# Fitting a nanobody to an SMI1/KNR4 family protein

How does a binder cover a surface that is both greasy and charged? This site, on an SMI1/KNR4 family protein from Actinomycetes, mixes aromatic rings and valines with arginines and glutamates across strands and loops. Burying the nonpolar groups is favorable, but any charge that loses its water needs a new partner.

The target sequence: MLTNGFEQHGQGGPVAAEYYCADSENGDHVDDPSEDSLFMLISDLNDTDNTFVVIQPDEDEPVWFASVAVLDEGGYEVVRRDTNRREHEVSTETAVGHIAGDLTKWLAARAS

The starting nanobody: EVQLVESGGGVVQPGGSLRLSCAASGFTLSEAFMSWVRQAPGKGPEWVSSISPRIGITLYADSVKGRFTISRDNSKNTLYLQMNSLRPEDTALYYCAKERENSFDIDYSSQGTLVTVSS

Modelled complex:
């Protein structure tokens, strides 16, 4: 439980994150993203050449994803979609920390 | 007025391929969640595949993974479904659909094009 979110380390429990990863438009890739990693990936977004990051299972044709995209008028569009669970949420957010926290919780629920 | 006009259906042998097209008008296709849905005779609608707005994240039903590919051409405002390794159980009326915002519900759909897989 005390493992902080700054580093990925060995097997502390079920490692559902071994089955998903984050990819930014600019090519940054993070396996098993922590809340801090999501914060940094979202913070690196801009409205020109790194406009989105996508999180999805590490498989060729996934059934769920989450994404964060910069909006032209400022802020972020956050999408959470899981077809098997019939979840589809789209929100507009401005606070990167809140996005990263909410995403971390949502992603943890995929590993059920 | 929103319109979705599909084409490309027909009869094909098992193991064959077809490419369905769906031309959209009245909205920008890349700004909506778009889906392919099929309905086999005597069955309810079955979701096949979706593509997300803007980013273009693709999702597939387990029954079609590895065989079907959804794509779009934003310059033609057209959605595609490439269907490979077709099986008799893929026989169905195929529709393209625009999803209602923030929901899986279909907002608009095409009339459908029949795909028959048989020898």
């Amino acid at each position: 439980m005390l493992t902080n979110g700054f580093e990925q380390h060995g097997q502390g429990g079920p490692v559902a994150a071994e089955y998903y990863c984050a990819d930014s438009e600019n090519g940054d890739h993070v396996d098993d993203p922590s809340e801090d990693s999501l914060f940094m990936l979202i913070s690196d977004l801009n409205d020109t050449d790194n406009t989105f990051v996508v999180i999805q299972p590490d498989e060729d044709e996934p059934v769920w994803f989450a994404s964060v995209a910069v909006l032209d008028e400022g802020g972020y569009e956050v999408v959470r979609r899981d077809t098997n669970r019939r979840e589809h949420e789209v929100s507009t957010e401005t606070a990167v920390g809140h996005i990263a926290g909410d995403l971390t919780k949502w992603l943890a629920a995929r590993a059920s | 007025e929103v319109q979705l006009v599909e084409s490309g259906g027909g009869v094909v042998q098992p193991g064959g391929s077809l490419r369905l097209s769906c031309a959209a008008s009245g909205f920008t296709l890349s700004e909506a969640f778009m889906s392919w849905v099929r309905q086999a005779p005597g069955k309810g609608p079955e979701w096949v595949s979706s593509i997300s707005p803007r980013i273009g994240i693709t999702l597939y039903a387990d029954s079609v993974k590895g065989r079907f590919t959804i794509s779009r051409d934003n310059s033609k405002n057209t959605l595609y479904l490439q269907m490979n390794s077709l099986r008799p159980e893929d026989t169905a009326l195929y529709y393209c659909a625009k999803e209602r915002e923030n929901s899986f519900d279909i907002d608009y759909s095409s009339q459908g094009t029949l795909v028959t897989v048989s020898s």

All structures and binding effects here are computed, and none has been measured. Residues are numbered sequentially along each chain, without an antibody numbering scheme.

## 1. What does F to K at position 104 do?

The variant comes out about level with the start in the prediction. The binder's F104 lies against target R81, T83, R86, E87 and H88, while lysine keeps only R86 and H88. The contacts do not explain why this costs so little. The starting design remains the current lead.

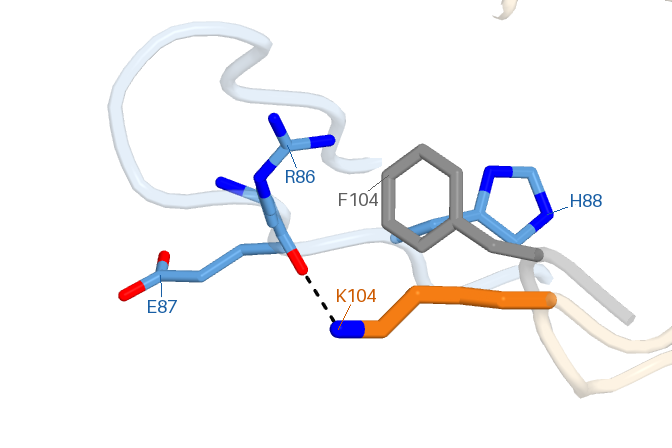
F to K at position 104 near target R86, E87 and H88 (blue), with the old side chain (gray) overlaid on the pose of the new one (orange). Here and below, any dashes link polar atoms that lie close in one sampled model; only those that persist from model to model count as bonds in the text.

## 2. What about L to T at position 59 and E to Y at position 99?

This pair is less likely to bind, by the model. In the lead, L59 touches target V63, W64, F65 and R81, and the binder's E99 forms a salt bridge with that arginine. The variant has no reliable placement, and losing either the nonpolar contact or the charge pair could be responsible.

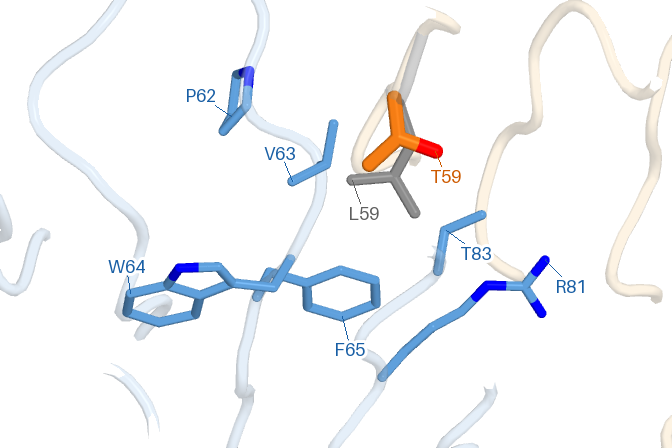
L to T at position 59, laid onto the earlier pose near target V63, W64, F65 and R81.

## 3. How do F to Q at position 33 and N to D at position 102 fare?

They come out far ahead in the prediction and form the current lead. The binder's Q33 keeps the old ring's contacts with target R81 and H88 but gives up F65 and V79. Binder D102 only grazes target H88 and V90, whereas asparagine rested on V90.

Elsewhere, binder E101 gains a backbone hydrogen bond to target H88, and binder L59 reaches target T83. The binding loops may settle more comfortably, but neither substitution can take the credit alone.

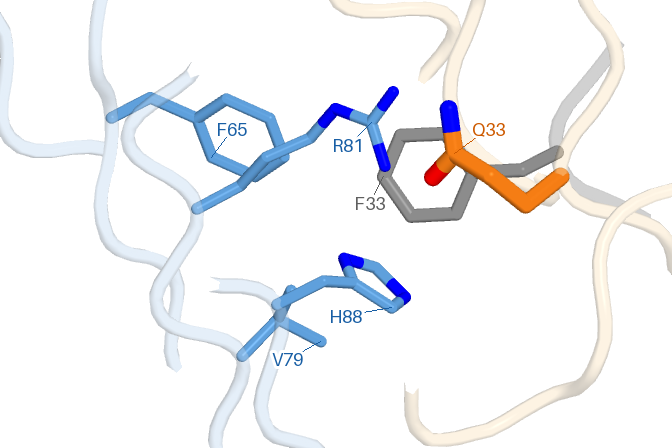
F to Q at position 33, with target F65, V79, R81 and H88.

## 4. What follows from S to W at position 50 and E to M at position 101?

The design falls far behind in the prediction, with no dependable pose. The lead's small S50 hydrogen-bonds to target R81, and tryptophan may not fit there. Methionine could in principle keep the backbone bond from binder position 101 to target H88, though its effect is not isolated.

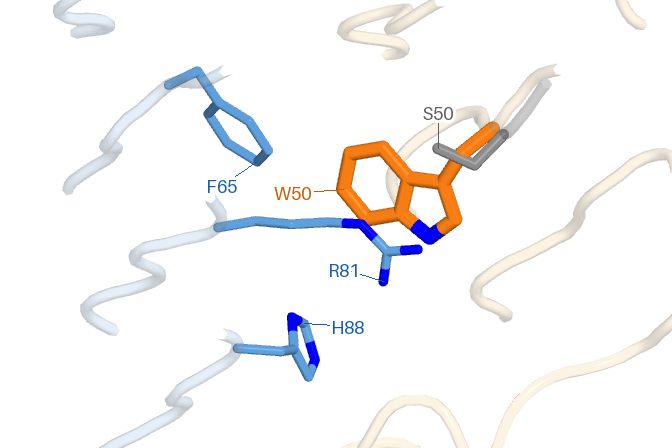
S to W at position 50, with target F65, R81 and H88.

## 5. What happens with F to Q at position 104?

Binding becomes far less likely, by the model, which cannot place the nanobody with confidence. The lead's ring covers target R81, T83 and R86 through H88, and glutamine probably cannot replace that broad face. Since lysine is tolerated in step 1, the cost seems to depend on the replacement or the surrounding design.

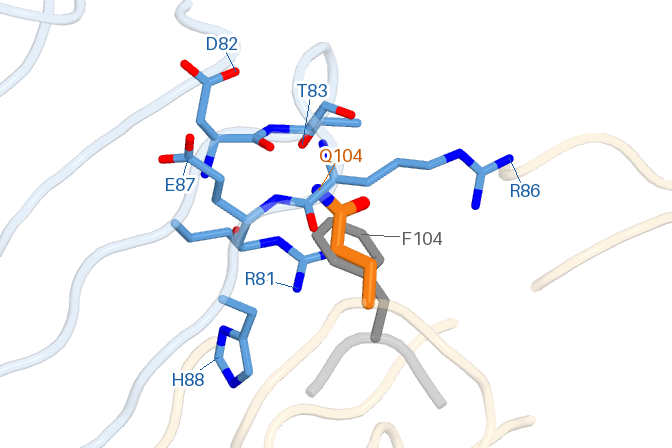
F to Q at position 104, with target R81, T83, R86 and H88.

## 6. And F to D at position 104?

This too lands far behind in the prediction, without a settled pose. An acid might seem suited to target R81 and R86, but aspartate is short, offers little packing surface and may be repelled by target D82 and E87.

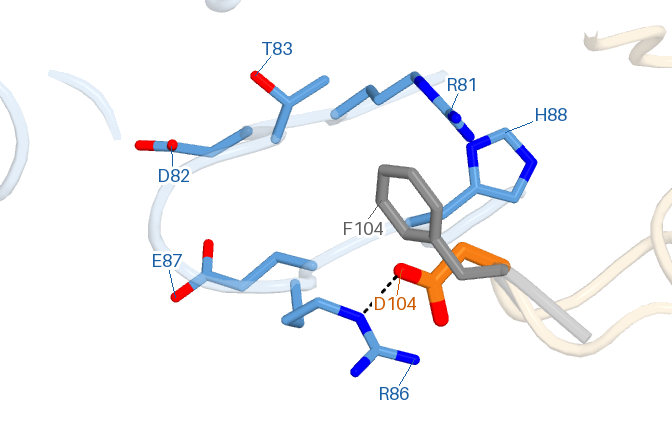
F to D at position 104, with target R81, D82, R86 and E87.

## 7. What comes of Q to Y at position 33 and E to Y at position 101?

The variant is less likely to bind, by the model. Binder Y33 touches target R81 and H88 just as glutamine does. Binder Y101 keeps the backbone bond to target H88, hydrogen-bonds to E77 and leans on V90. However, the binder's R54 loses its salt bridge to target E77, which may outweigh these additions.

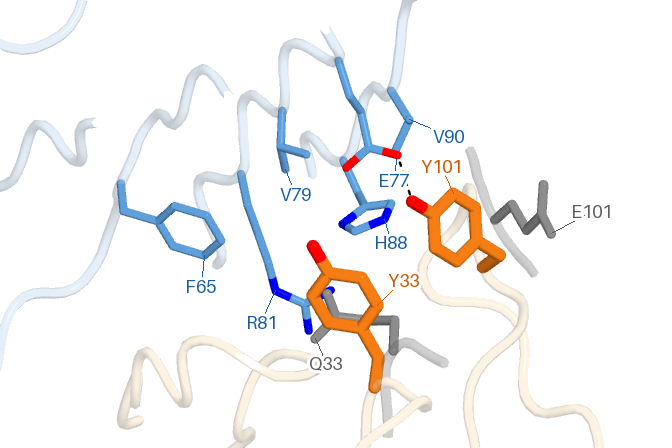
Q to Y at position 33 and E to Y at position 101, with target E77, R81, H88 and V90.

## 8. Does I to V at position 57 matter?

It comes out ahead in the prediction, so V57 joins the current lead. Valine is one carbon smaller and meets the same target residues, V54 and F65.

The differences lie elsewhere. Binder D62 and S103 gain hydrogen bonds to target N84 and H88, and binder K65 trades its hydrogen bond to target E61 for a salt bridge with target E59. Binder W47 and L59 lose contact with target T83. The smaller side chain may let the nanobody shift a little.

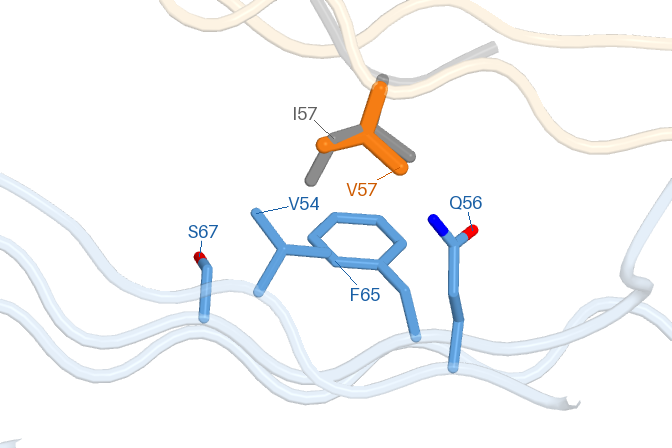
I to V at position 57, with target V54, Q56, F65 and S67.

## 9. What about I to L at position 55 and L to V at position 59?

The pair comes out behind in the prediction, and the nanobody docks differently. Binder residue 55 moves from target F52 to E77, while binder residue 59 leaves target P62 through F65 and R81 for V54. Both side chains stay nonpolar, which suggests that shape matters too.

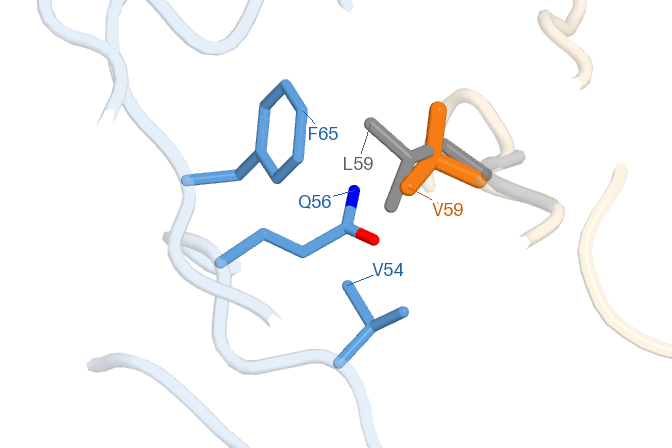
L to V at position 59 near target V54, Q56 and F65, with the old binder laid onto the new pose.

## 10. How do E to R at position 101 and F to W at position 104 fare?

This design is more likely to bind, by the model, and becomes the current lead. Binder E101 only brushes target H88 and V90, but arginine forms a salt bridge with E77 and a backbone hydrogen bond to H88. Binder W104 keeps the contacts with target R81, R86, E87 and H88 and adds D82 and T83.

The surrounding contact changes of step 8 reverse. Charge pairing and a wider ring are both plausible contributors, and this step cannot separate them.

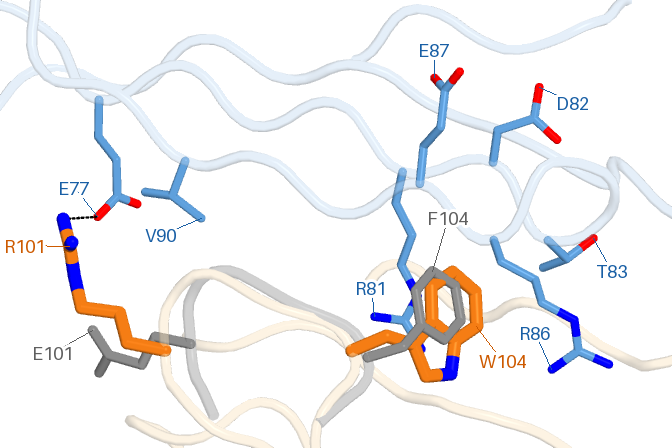
E to R at position 101 and F to W at position 104, with target E77, R81, D82, T83 and R86.

## 11. What do Q to F at position 33 and W to Y at position 104 do?

They put the design far behind in the prediction. Binder F33 adds target F65, V79 and H88 to glutamine's contact with R81. Binder Y104 hydrogen-bonds to target R81 but loses D82 and T83. Either the narrower ring at 104 or the return of an aromatic at 33 could be the cause.

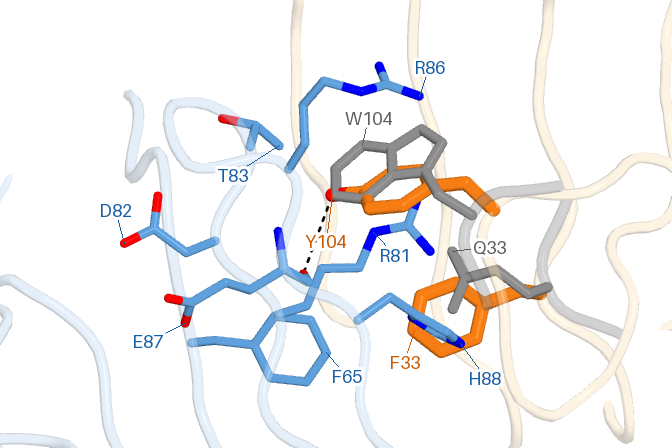
Q to F at position 33 and W to Y at position 104, with target F65, R81, D82, T83 and H88.

## 12. And Q to H at position 33 with W to K at position 104?

By the model, binding is far less likely, and no trustworthy pose emerges. The lead's Q33 and W104 both touch target R81, so two of its neighbors change at once. Losing tryptophan's broad surface may hurt, but lysine's neutral showing in step 1 cautions against blaming it alone.

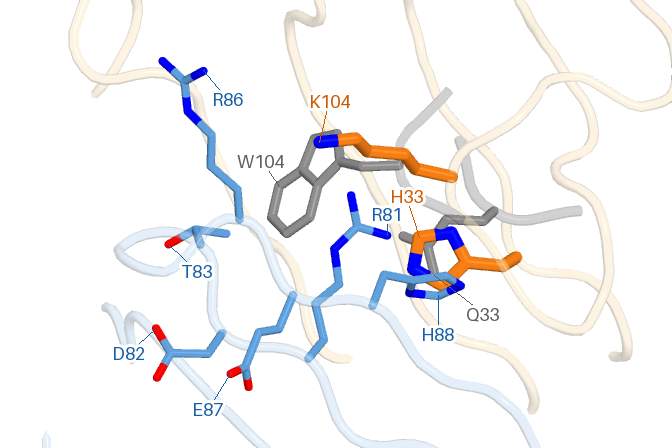
Q to H at position 33 and W to K at position 104, with target R81, R86 and H88.

## 13. What happens with V to I at position 57 and L to E at position 59?

The variant trails far behind in the prediction. Binder I57 still touches target V54 and F65, though it undoes step 8. Binder E59 gains a salt bridge to target R81 but loses leucine's contacts with V63 and W64. The new pairing may not repay the cost of burying a charge in a largely nonpolar patch.

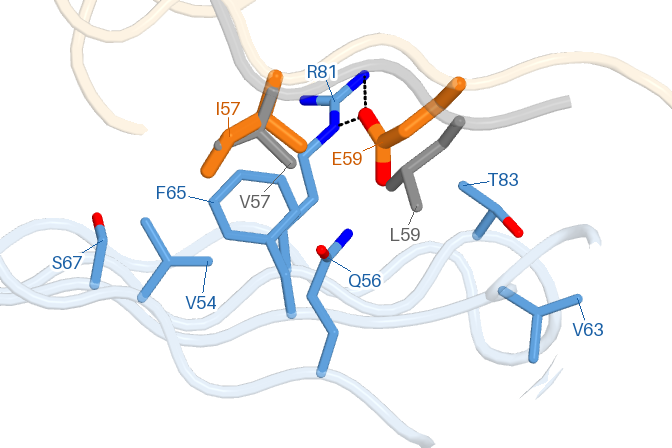
V to I at position 57 and L to E at position 59, with target V54, V63, F65 and R81.

## 14. What about T to K at position 58 and L to F at position 59?

These make binding far less likely, by the model, and leave the pose uncertain. The lead's T58 only skims target Q56, while its L59 nestles against target V63, W64, F65, R81 and T83. A rigid ring may be too bulky there, although the added charge could also contribute.

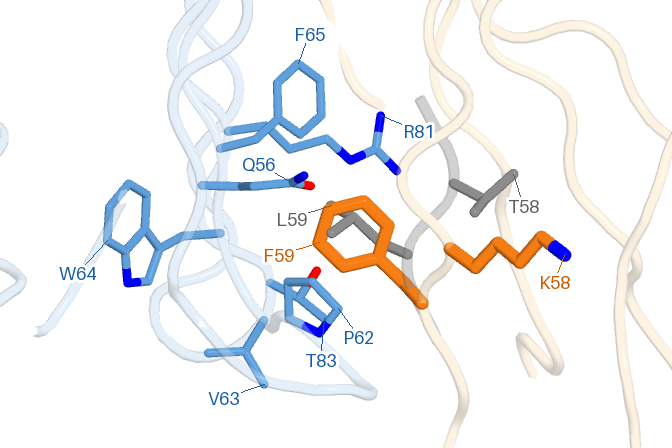
T to K at position 58 and L to F at position 59, with target Q56, V63, W64 and F65.

## 15. What does S to D at position 50 change?

It comes out far behind in the prediction. The binder's hydrogen bond to target R81 becomes a salt bridge, so the contacts alone do not explain the drop. Binder E99 already pairs with that arginine, and a second acid may be costly to strip of water.

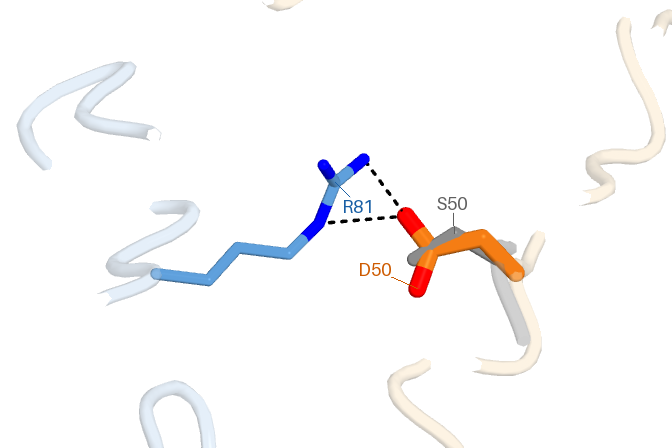
S to D at position 50, with target R81.

## 16. How do L to I at position 59 and E to D at position 99 fare?

The design is far less likely to bind, by the model. The pose changes, and neither new residue keeps a stable hold on the target. Leucine's packing around target F65 and glutamate's salt bridge to R81 both disappear, suggesting that branching, reach or both are important.

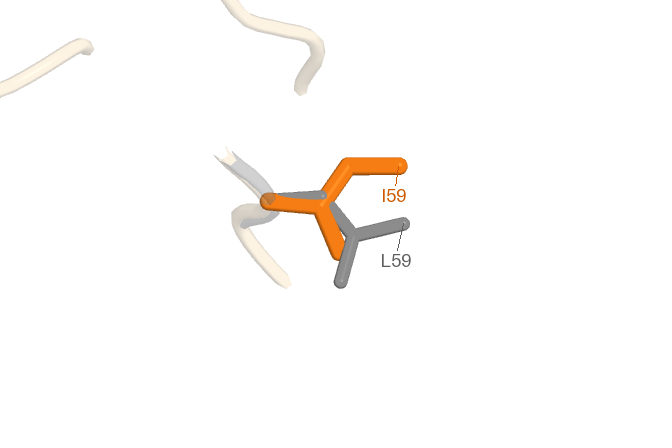
L to I at position 59, with the old binder laid onto the new pose and no target residue near enough to draw.

## 17. Does I to V at position 55 matter?

The prediction is essentially unchanged, and the current lead keeps I55. Both side chains rest on target F52. Binder R101 loses its salt bridge to target E77, perhaps offset by new packing of binder S52 on target F65 and binder R54 on target L71 and E77.

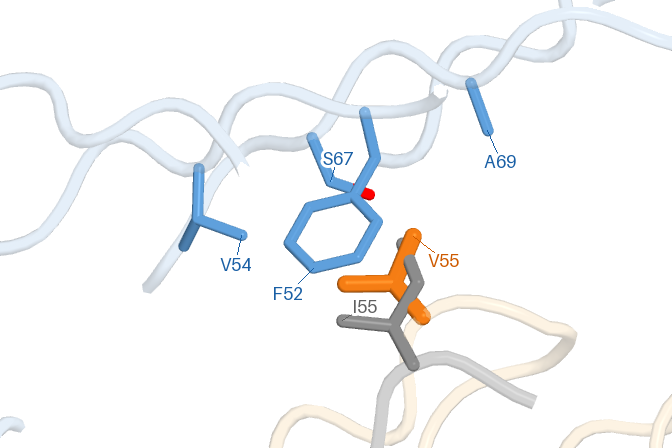
I to V at position 55, with target F52, V54, S67 and A69.

## 18. What comes of R to K at position 54 and W to Y at position 104?

The pair falls far behind in the prediction. Binder K54 makes no lasting contact in place of arginine's salt bridge to target E77. Binder Y104 again hydrogen-bonds to target R81 while losing D82 and T83. Tyrosine also features in the large drop at step 11, but it is never tested alone.

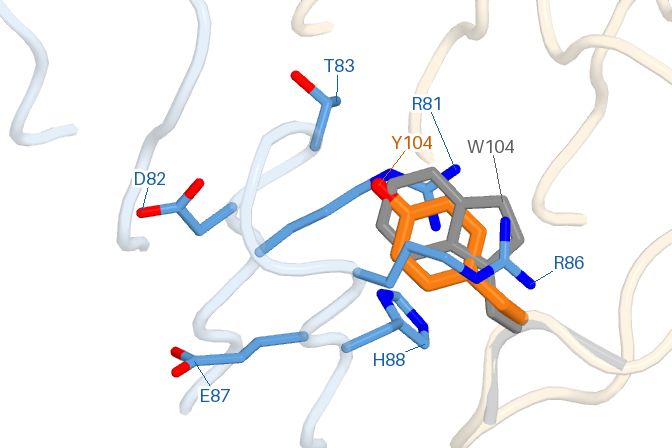
W to Y at position 104, with target R81, D82, T83, R86 and H88.

## What does this target want from a binder?

The best design is the lead from step 10, far ahead of the start in the prediction and with a confidently modelled interface. It carries F to Q at position 33, I to V at 57, E to R at 101, N to D at 102 and F to W at 104.

Its sequence: EVQLVESGGGVVQPGGSLRLSCAASGFTLSEAQMSWVRQAPGKGPEWVSSISPRIGVTLYADSVKGRFTISRDNSKNTLYLQMNSLRPEDTALYYCAKERRDSWDIDYSSQGTLVTVSS

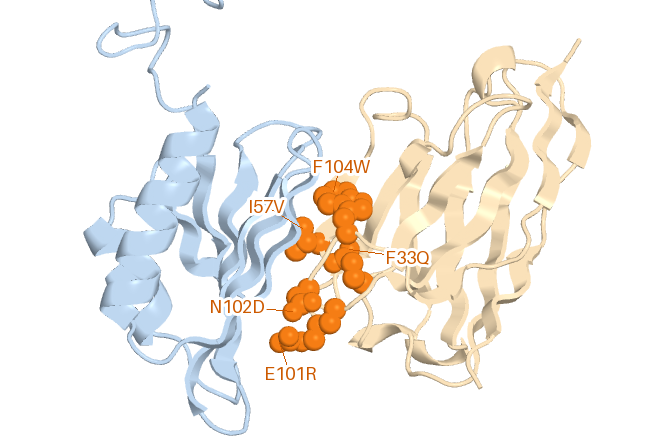
The final complex, with the target pale blue, the binder pale orange and side chains that differ from the start as orange spheres.

The predictions favor surrounding target R81 with complementary binder side chains: a small hydroxyl at S50, a long acid at E99, an amide at Q33 and a broad aromatic at W104. The gains with Q33 and W104 are shared with their respective partner substitutions, D102 and R101.

On the nonpolar patch, they favor binder leucine at 59 against target V63, W64 and F65, valine at 57 against target V54 and F65, and isoleucine or valine at 55 against target F52. Binder arginines at 54 and 101 pair with target E77, although the bridge from 101 appears dispensable.

They argue against aspartate at binder position 50 and glutamine or aspartate at 104. Every variant that replaces binder L59, E99 or R54 also falls behind, though always alongside a second substitution. An extra hydrogen bond or salt bridge is no guarantee of better predicted binding here, especially when existing packing is lost.